Reading the interface of a minibinder against a nuclear transport factor 2 family protein

The surface this binder covers is a patch of helices and loops on a nuclear transport factor 2 family protein from Pseudonocardia. Prolines, glycines and other small residues make up much of it, with acidic side chains around the edges. The 76-residue binder meets it mainly with its first strand and its helix. Every structure and outcome here is computed, and none comes from a binding experiment.

Target sequence: MTDEPIRTFLDALHSGDPERMQAVLADDVVLNSPILDDPIIGSGPATAVLGLLSSIIDDLTFGEVLTGEVHVAVHLTGTVDAHPIEAVDHLEFDPAGRVRTMTVLARPLAAVVALQNRLAPTLGAPALALVPEGAGGAGASA

Starting binder: HKKKRRVKRRKKMKLKARNGDIATGEADFDIVFDENGNLESVKVDAKIKSSDPKLARQIAISIIIWLLMLIRYLQR

Predicted complex (target, then binder):
């Protein structure tokens, strides 16, 4: 497997051009989030989500690319609301070299929740709170 | 001597739900930047087809975000 499709994808991401970004995605691309079970299916909507993520994540840096037989994994780091975030984009390309499937796996949980909460108002998604087990007993509204 | 910049784009989008339902959107954008490169006006003419209000809302939001990405890119 050559590196050309992954380089084209990364160049499109760095371009900030939504037309270039959409062109590297299959028309029926499936984008799986690190939190929500429902995928985003479609290159237009997927481009929109990826663009929004680029605006939310500060100092987004792509690192090592790991190439397997069928998939490519790309390591990345950044910051969301002062939370360091680390992720792997797990990609499958179609025969034309466009992304068919992209699964985002990210850590730590606090950073992923921060990311979800930045997306929630725009995407109509639920906001989340992290509550340690047993911490809420004294703080309940009355 | 300074010139305004006008950019016109047509965008088609398709969104598919897990259950196989489909929403589509078509939008025409007409974007004007003043002679200093500042955004002067934006016109959007969009049509959305969906039997599911949730999908219609989702594709409308996607069109808006895509437009915002384009405007930001064009101002770079």
């Amino acid at each position: 497997m050559t590196d050309e499709p992954i380089r084209t994808f990364l160049d499109a991401l760095h371009s900030g051009d939504p037309e270039r970004m959409q062109a590297v995605l299959a028309d029926d691309v499936v984008l799986n989030s690190p939190i929500l079970d429902d995928p985003i299916i479609g290159s237009g909507p997927a481009t929109a989500v990826l663009g929004l993520l680029s605006s939310i994540i500060d100092d987004l840096t792509f690192g090592e690319v790991l190439t397997g037989e069928v998939h490519v994994a790309v390591h990345l780091t950044g910051t969301v609301d002062a939370h360091p975030i680390e992720a792997v984009d797990h990609l499958e390309f179609d025969p034309a070299g466009r992304v068919r499937t992209m699964t985002v796996l990210a850590r730590p949980l606090a950073a992923v929740v921060a990311l979800q909460n930045r997306l929630a108002p725009t995407l109509g998604a639920p906001a989340l709170a992290l509550v340690p087990e047993g911490a809420g007993g004294a703080g309940a509204s009355a | 001597h300074k010139k305004k910049r006008r950019v016109k784009r047509r965008k088609k989008m398709k969104l598919k739900a897990r259950n196989g339902d489909i929403a589509t959107g078509e939008a025409d954008f007409d974007i004007v930047f003043d002679e200093n490169g500042n955004l002067e006006s934006v016109k959007v003419d969009a049509k959305i087809k969906s039997s599911d209000p949730k999908l219609a809302r989702q594709i409308a939001i996607s069109i808006i975000i895509w437009l915002l990405m384009l405007i930001r890119y064009l101002q770079r």

All mutations are in the binder. Each variant is made from the template, the best design so far, and compared with it.

We begin with Q58V, Y73D and R76K. On the helix, Gln58 grazes target Ile40 and Tyr73 rests on target Gly16 and Asp17, while the terminal Arg76 hydrogen bonds to the backbone of target Ser15. Is this variant predicted to bind more strongly?

Result: No, it appears to bind far more weakly, and the template stays. No reliable pose emerges. An aspartate facing target Asp17 could be repelled, although any of the mutations may contribute.

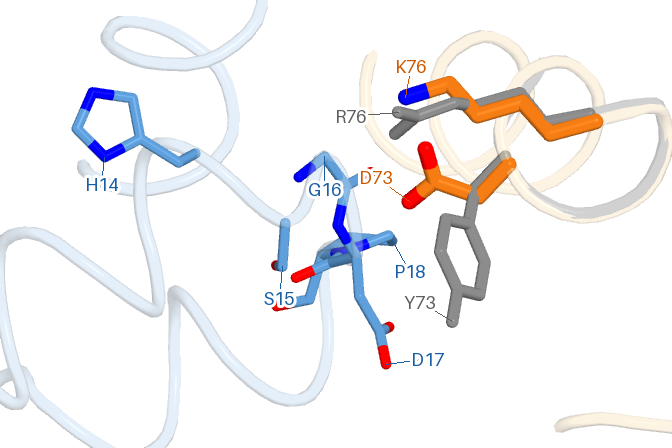
Y73D and R76K, laid onto the earlier design's pose near target Ser15, Gly16 and Asp17, with old side chains gray, new ones orange and target residues blue. The close-ups each come from a single predicted structure, whose polar contacts are dashed; some don't hold up in repeat predictions, and the text doesn't count them.

On the first strand, Lys11 hydrogen bonds to target Gln22, and Lys14 lightly brushes target Ile41, Gly42 and Pro45. Is predicted binding gained or reduced with K11Y and K14T?

Result: Greatly reduced, so neither is kept. The binder cannot be placed with confidence, and the modest contacts of these lysines do not explain so large a change.

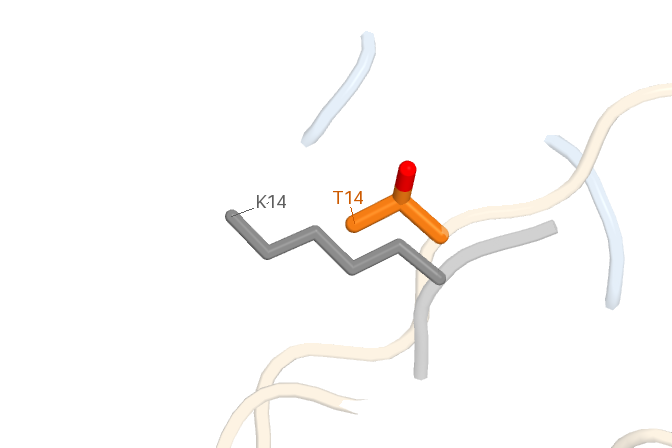
K14T, with no target residue near enough to be drawn.

Leu15, on the same strand, lies against target Pro45, while Ile22 on the second strand has no lasting target contact. Do L15E and I22T weaken or strengthen the modelled grip?

Result: They strengthen it, and this variant becomes the template. Glu15 still lies against Pro45, and Thr22 stays out of the interface. The contacts offer no clear reason for the gain.

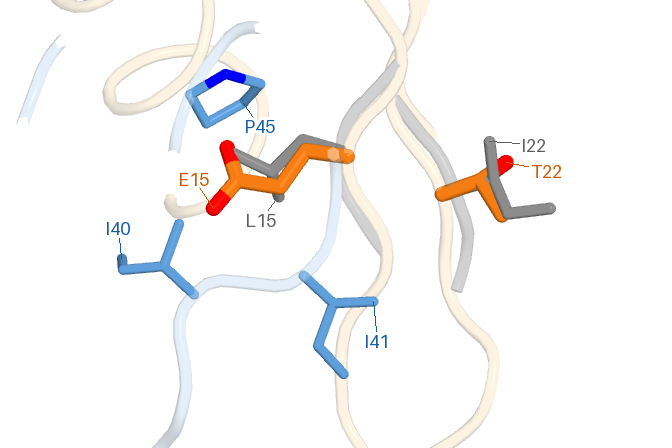
L15E and I22T, shown with target Ile40, Ile41 and Pro45.

Consider K11V with I59L. Lys11 has its hydrogen bond to target Gln22, and Ile59 on the helix makes no consistent target contact. Is this variant predicted to bind more strongly?

Result: Yes, it appears to, and both mutations join the template. Val11 only skims Gln22, but the backbone of binder Lys12 now hydrogen bonds to that glutamine, and Leu59 reaches target Pro45. Either new contact could help, and the Lys11 bond seems dispensable.

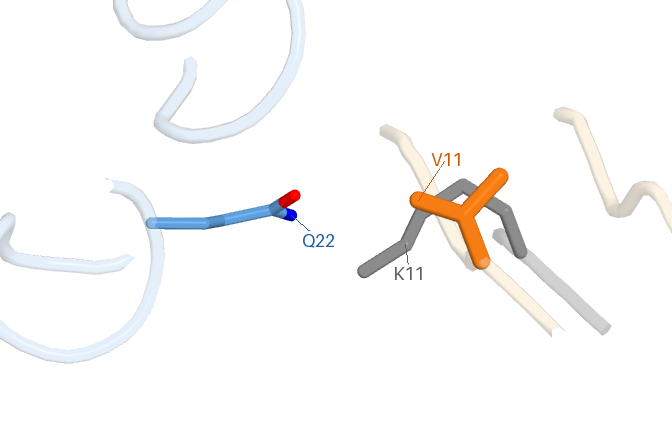
K11V beside target Gln22.

Now take I65F, W66V and R72Y, all on the helix. Ile65 sits against target Ala48, Leu52 and Thr122. Trp66 covers target Pro18, Glu19 and Thr47 and hydrogen bonds to Gln22, while Arg72 just reaches target Ser55. Is predicted binding gained or reduced?

Result: Sharply reduced, and the template is unchanged. The modelled complex has no dependable arrangement. Valine probably cannot replace the broad tryptophan ring, and phenylalanine may crowd the space that isoleucine fits.

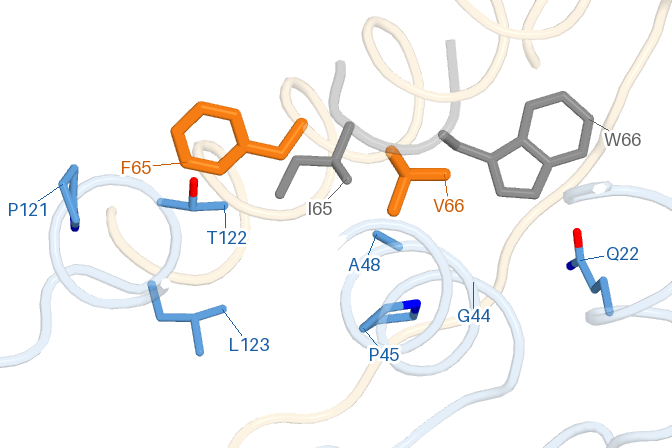
W66V and I65F, with target residues including Gln22, Ala48 and Thr122.

Lys47 on the third strand and Ser51 in a loop have no regular target partners, and Ile61 on the helix is at the edge of contact with target Thr122. Do K47D, S51T and I61T weaken or strengthen the modelled grip?

Result: They strengthen it, and all three are carried forward. Thr61 settles against Thr122, while the other two remain off the interface. A smaller, more polar neighbour may suit that threonine, though the credit cannot be assigned to one mutation.

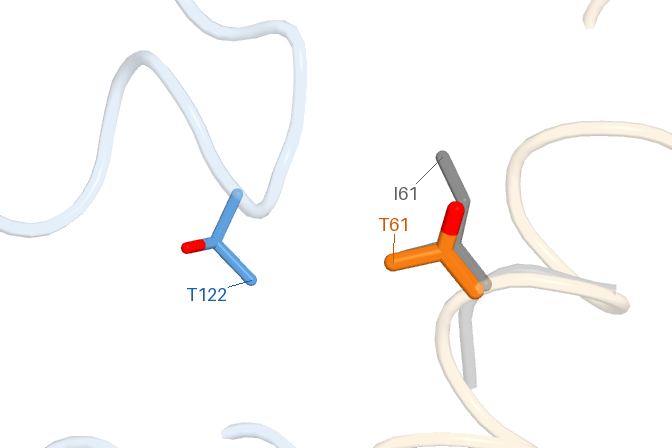
I61T beside target Thr122.

Met13 on the first strand lies over target Gly44 and Pro45, and Arg76 bonds to the backbone of target Ser15. Is the M13R and R76I variant predicted to bind more strongly?

Result: No, it appears much weaker and is set aside. Its position on the target is uncertain. Arginine would bring a charge onto a largely nonpolar spot, and an isoleucine side chain cannot donate a hydrogen bond.

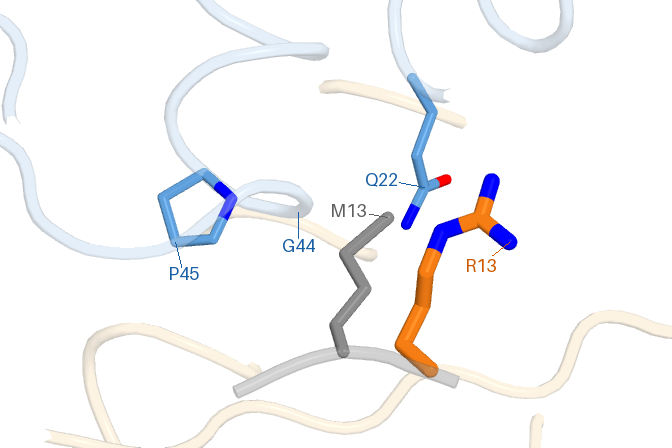
M13R with target Gln22, Gly44 and Pro45.

From a binder loop, Arg18 presses against target Asp37 and Asp38, forms salt bridges with both, and hydrogen bonds to the Asp37 backbone. Tyr73 covers target Gly16 and Asp17. Is predicted binding gained or reduced with R18K and Y73K?

Result: Reduced, so the template stands. Lys18 keeps only a faint touch on Asp38. Lys73 gains a salt bridge with Asp17 but leaves Gly16. Positive charge alone seems insufficient, perhaps because lysine lacks the flat, multiply bonding end of arginine and the ring of tyrosine.

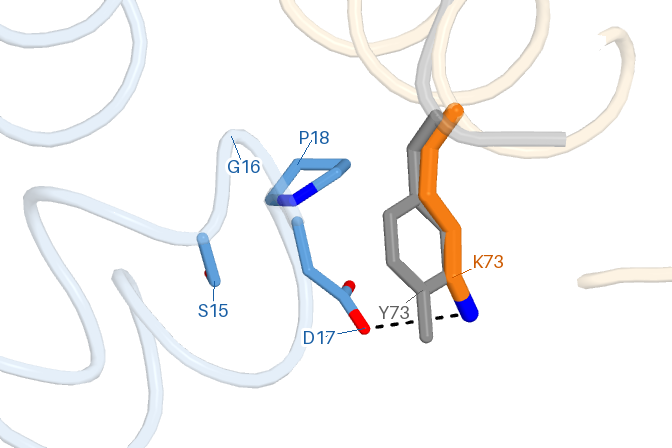
Y73K near target Gly16 and Asp17.

Binder Glu15, Leu59 and Ser62 all gather around target Pro45. Do E15R, L59M and S62E weaken or strengthen the modelled grip?

Result: They weaken it and are dropped. Arg15 keeps the proline contact, Met59 loses it, and Glu62 touches both Pro45 and target Ala48. The cost may come from losing leucine's fit or from placing a carboxylate against nonpolar residues.

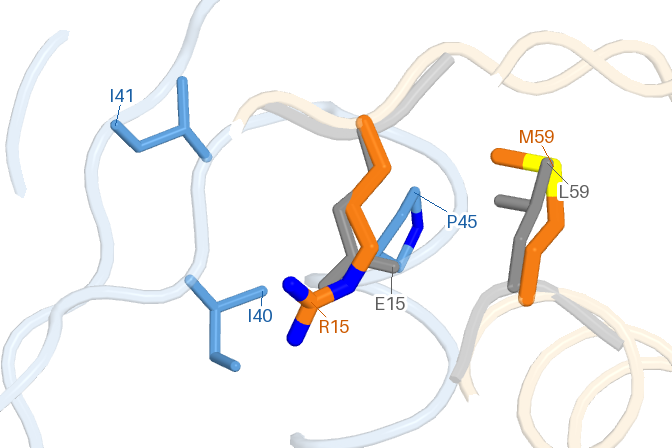
E15R and L59M with target Ile40, Ile41 and Pro45.

Next come K12D, R18K and W66Y. Lys12 bonds through its backbone to target Gln22, Arg18 holds target Asp37 and Asp38, and Trp66 spans target Pro18, Glu19, Gln22 and Thr47. Is this variant predicted to bind more strongly?

Result: No, it appears weaker, and we keep the template. Asp12 preserves the backbone bond, but Lys18 retains only a salt bridge to Asp38. Tyr66 touches Pro18 and Thr47 while losing Glu19 and Gln22, and binder Met13 slips off target Pro45. Even these conservative swaps seem to leave too much uncovered.

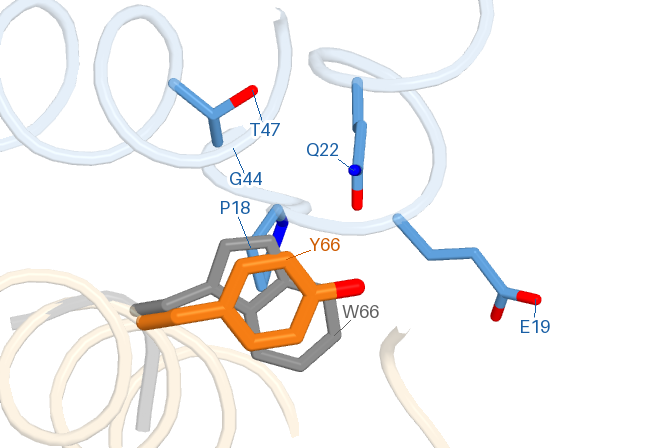
W66Y with target Pro18, Glu19, Gln22, Gly44 and Thr47.

Met13 covers target Gly44 and Pro45, and Met69 on the helix nestles against target Pro18, Thr47 and Gly51. Is predicted binding gained or reduced with M13Q and M69R?

Result: Heavily reduced, and both methionines stay. Gln13 touches only Gly44 and Arg69 only Gly51, and the bond from binder Lys12 to target Gln22 disappears. These shallow surfaces probably suit flexible hydrophobic chains better than polar ones.

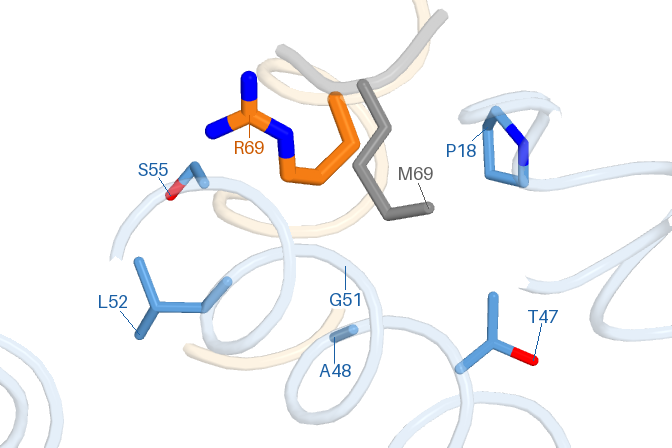
M69R with target residues including Pro18, Thr47 and Gly51.

Arg18 pairs with target Asp37 and Asp38, and Leu70 on the helix leans on target Pro18. Do R18E and L70A weaken or strengthen the modelled grip?

Result: They weaken it greatly, and neither is adopted. Glu18 leaves both aspartates and touches target Pro39, while Ala70 still meets Pro18. Reversing the charge beside an acidic loop is the likelier cause, though the shorter alanine may add to it.

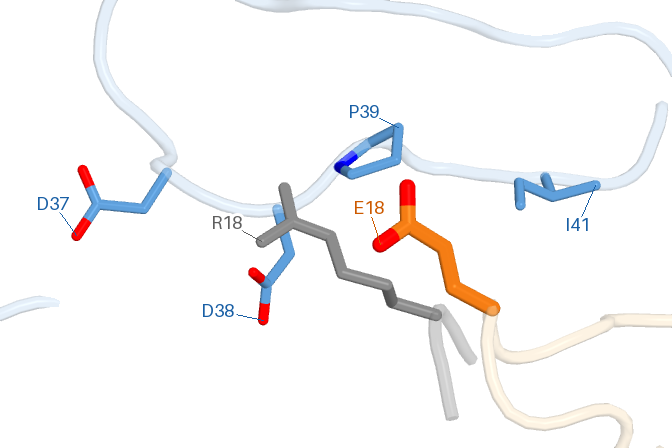
R18E with target Asp37, Asp38, Pro39 and Ile41.

Ser62 sits against target Pro45, and Tyr73 against target Gly16 and Asp17. Is the S62N and Y73E variant predicted to bind more strongly?

Result: No, it appears far weaker, leaving the template in place. No trustworthy pose is found. Asparagine may be too bulky at position 62, and position 73 again carries an acid toward Asp17.

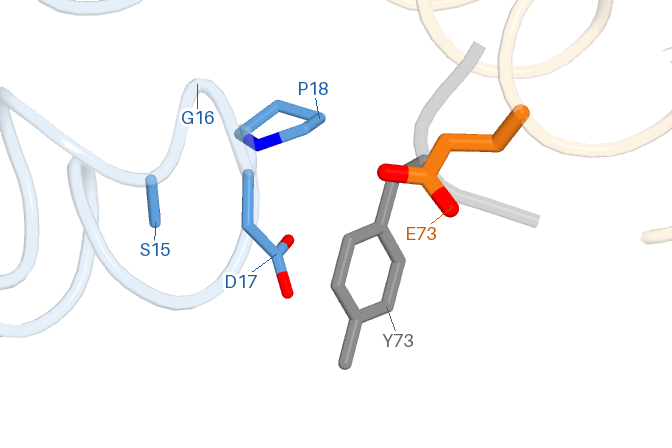
Y73E near target Ser15, Gly16, Asp17 and Pro18.

Arg9 on the first strand forms a salt bridge with target Glu19. Met13 and Leu59 both touch target Pro45, with Met13 also covering Gly44. Is predicted binding gained or reduced with R9M, M13F and L59R?

Result: Reduced by a wide margin, and none is retained. The docking is too uncertain to read contacts from. Methionine cannot form the salt bridge, and a rigid ring and a new charge may both fit poorly around Pro45.

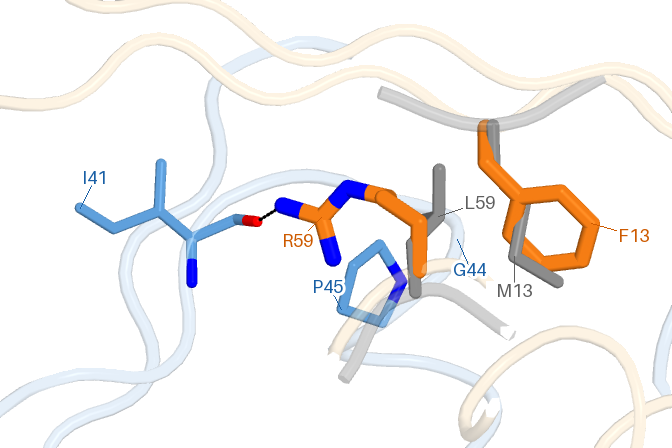
M13F and L59R with target Ile41, Gly44 and Pro45.

Lys16 on the first strand lies along target Ile41, joined to it by a backbone-to-backbone hydrogen bond, and Tyr73 rests on target Gly16 and Asp17. Do K16E and Y73E weaken or strengthen the modelled grip?

Result: They weaken it markedly, so the template holds. Glu16 keeps the Ile41 contacts. Glu73, however, sits close to the like-charged Asp17, and binder Leu70 loses target Pro18. Repulsion would fit the poor predictions for every variant with an acid at position 73, although that change never comes alone.

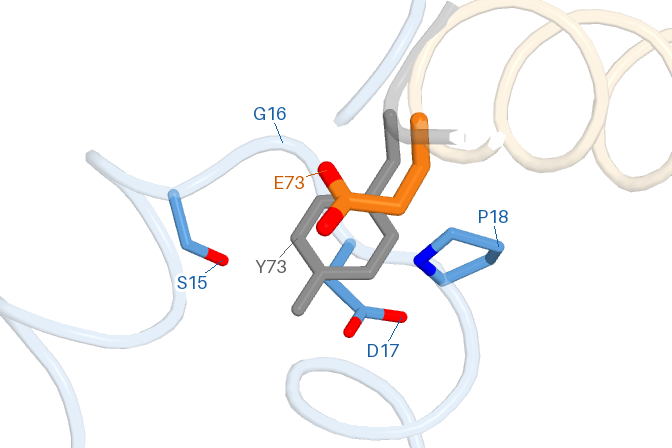
Y73E facing target Gly16 and Asp17.

Arg9 bridges to target Glu19, while Glu15 and Ser62 flank target Pro45. Is the R9Y, E15N and S62D variant predicted to bind more strongly?

Result: No, it appears much weaker and is discarded. Tyr9 touches and hydrogen bonds to Glu19 without pairing charges. Asn15 stays on Pro45, Asp62 touches Pro45 and target Ala48, and binder Lys16 loses its backbone bond to target Ile41. A larger, charged residue at position 62 may disturb how the neighbouring strand sits.

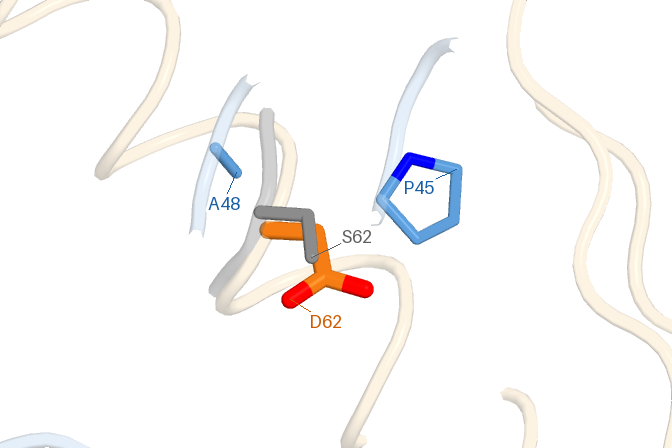
S62D with target Pro45 and Ala48.

Now pair R9Y with M69W. Arg9 has its salt bridge to target Glu19, and Met69 fits against target Pro18, Thr47 and Gly51. Is predicted binding gained or reduced?

Result: Reduced, and the template remains. Tyr9 again hydrogen bonds to Glu19. Trp69 keeps methionine's partners, adds target Gly16 and Met21, and bonds to the Gly16 backbone. Binder Arg72 gains a bond to the target Gly51 backbone, and binder Tyr73 reaches target Pro18. The wider contact does not explain the outcome, but the lost salt bridge might.

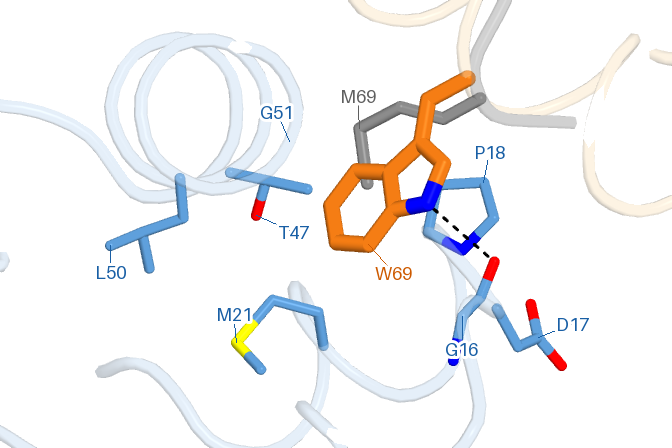
M69W with target residues including Gly16, Pro18, Met21, Thr47 and Gly51.

The best design overall carries K11V, L15E, I22T, K47D, S51T, I59L and I61T. It is predicted to bind far better than the start, with a confidently modelled interface.

Final binder: HKKKRRVKRRVKMKEKARNGDTATGEADFDIVFDENGNLESVKVDADIKSTDPKLARQLATSIIIWLLMLIRYLQR

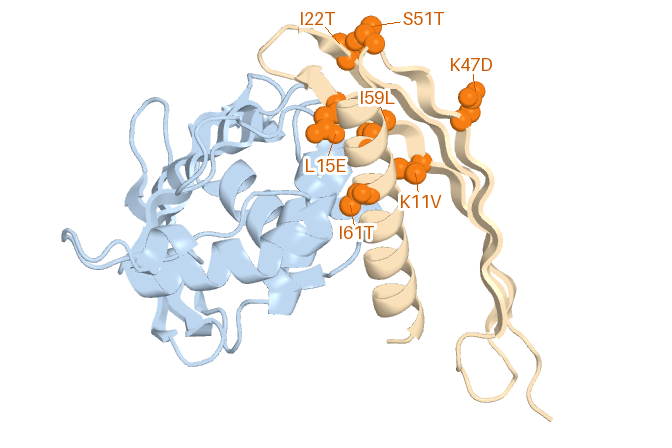
The final complex, with the target pale blue, the binder pale orange and side chains that differ from the start as orange spheres.

What, then, does this target want? Since mutations always come in groups, the preferences at single positions are inferences. The predictions favor a hydrophobic centre, with binder Met13 and Leu59 on target Pro45 and a small serine at position 62 beside them. Along the helix they favor Thr61 and Ile65 against target Thr122, and the broad Trp66, flexible Met69 and Leu70 around target Pro18.

At the edges they favor binder Arg9 for target Glu19, Arg18 for target Asp37 and Asp38, Tyr73 over target Gly16 and Asp17, and Arg76 for the target Ser15 backbone. Binder positions 12 and 16 hydrogen bond through their backbones to target Gln22 and Ile41, and position 15 accepts glutamate beside Pro45.

The predictions argue against acids at binder positions 18 and 73, lysine in place of Arg18, polar replacements for the methionines at 13 and 69, larger side chains at 62 and smaller ones at 66.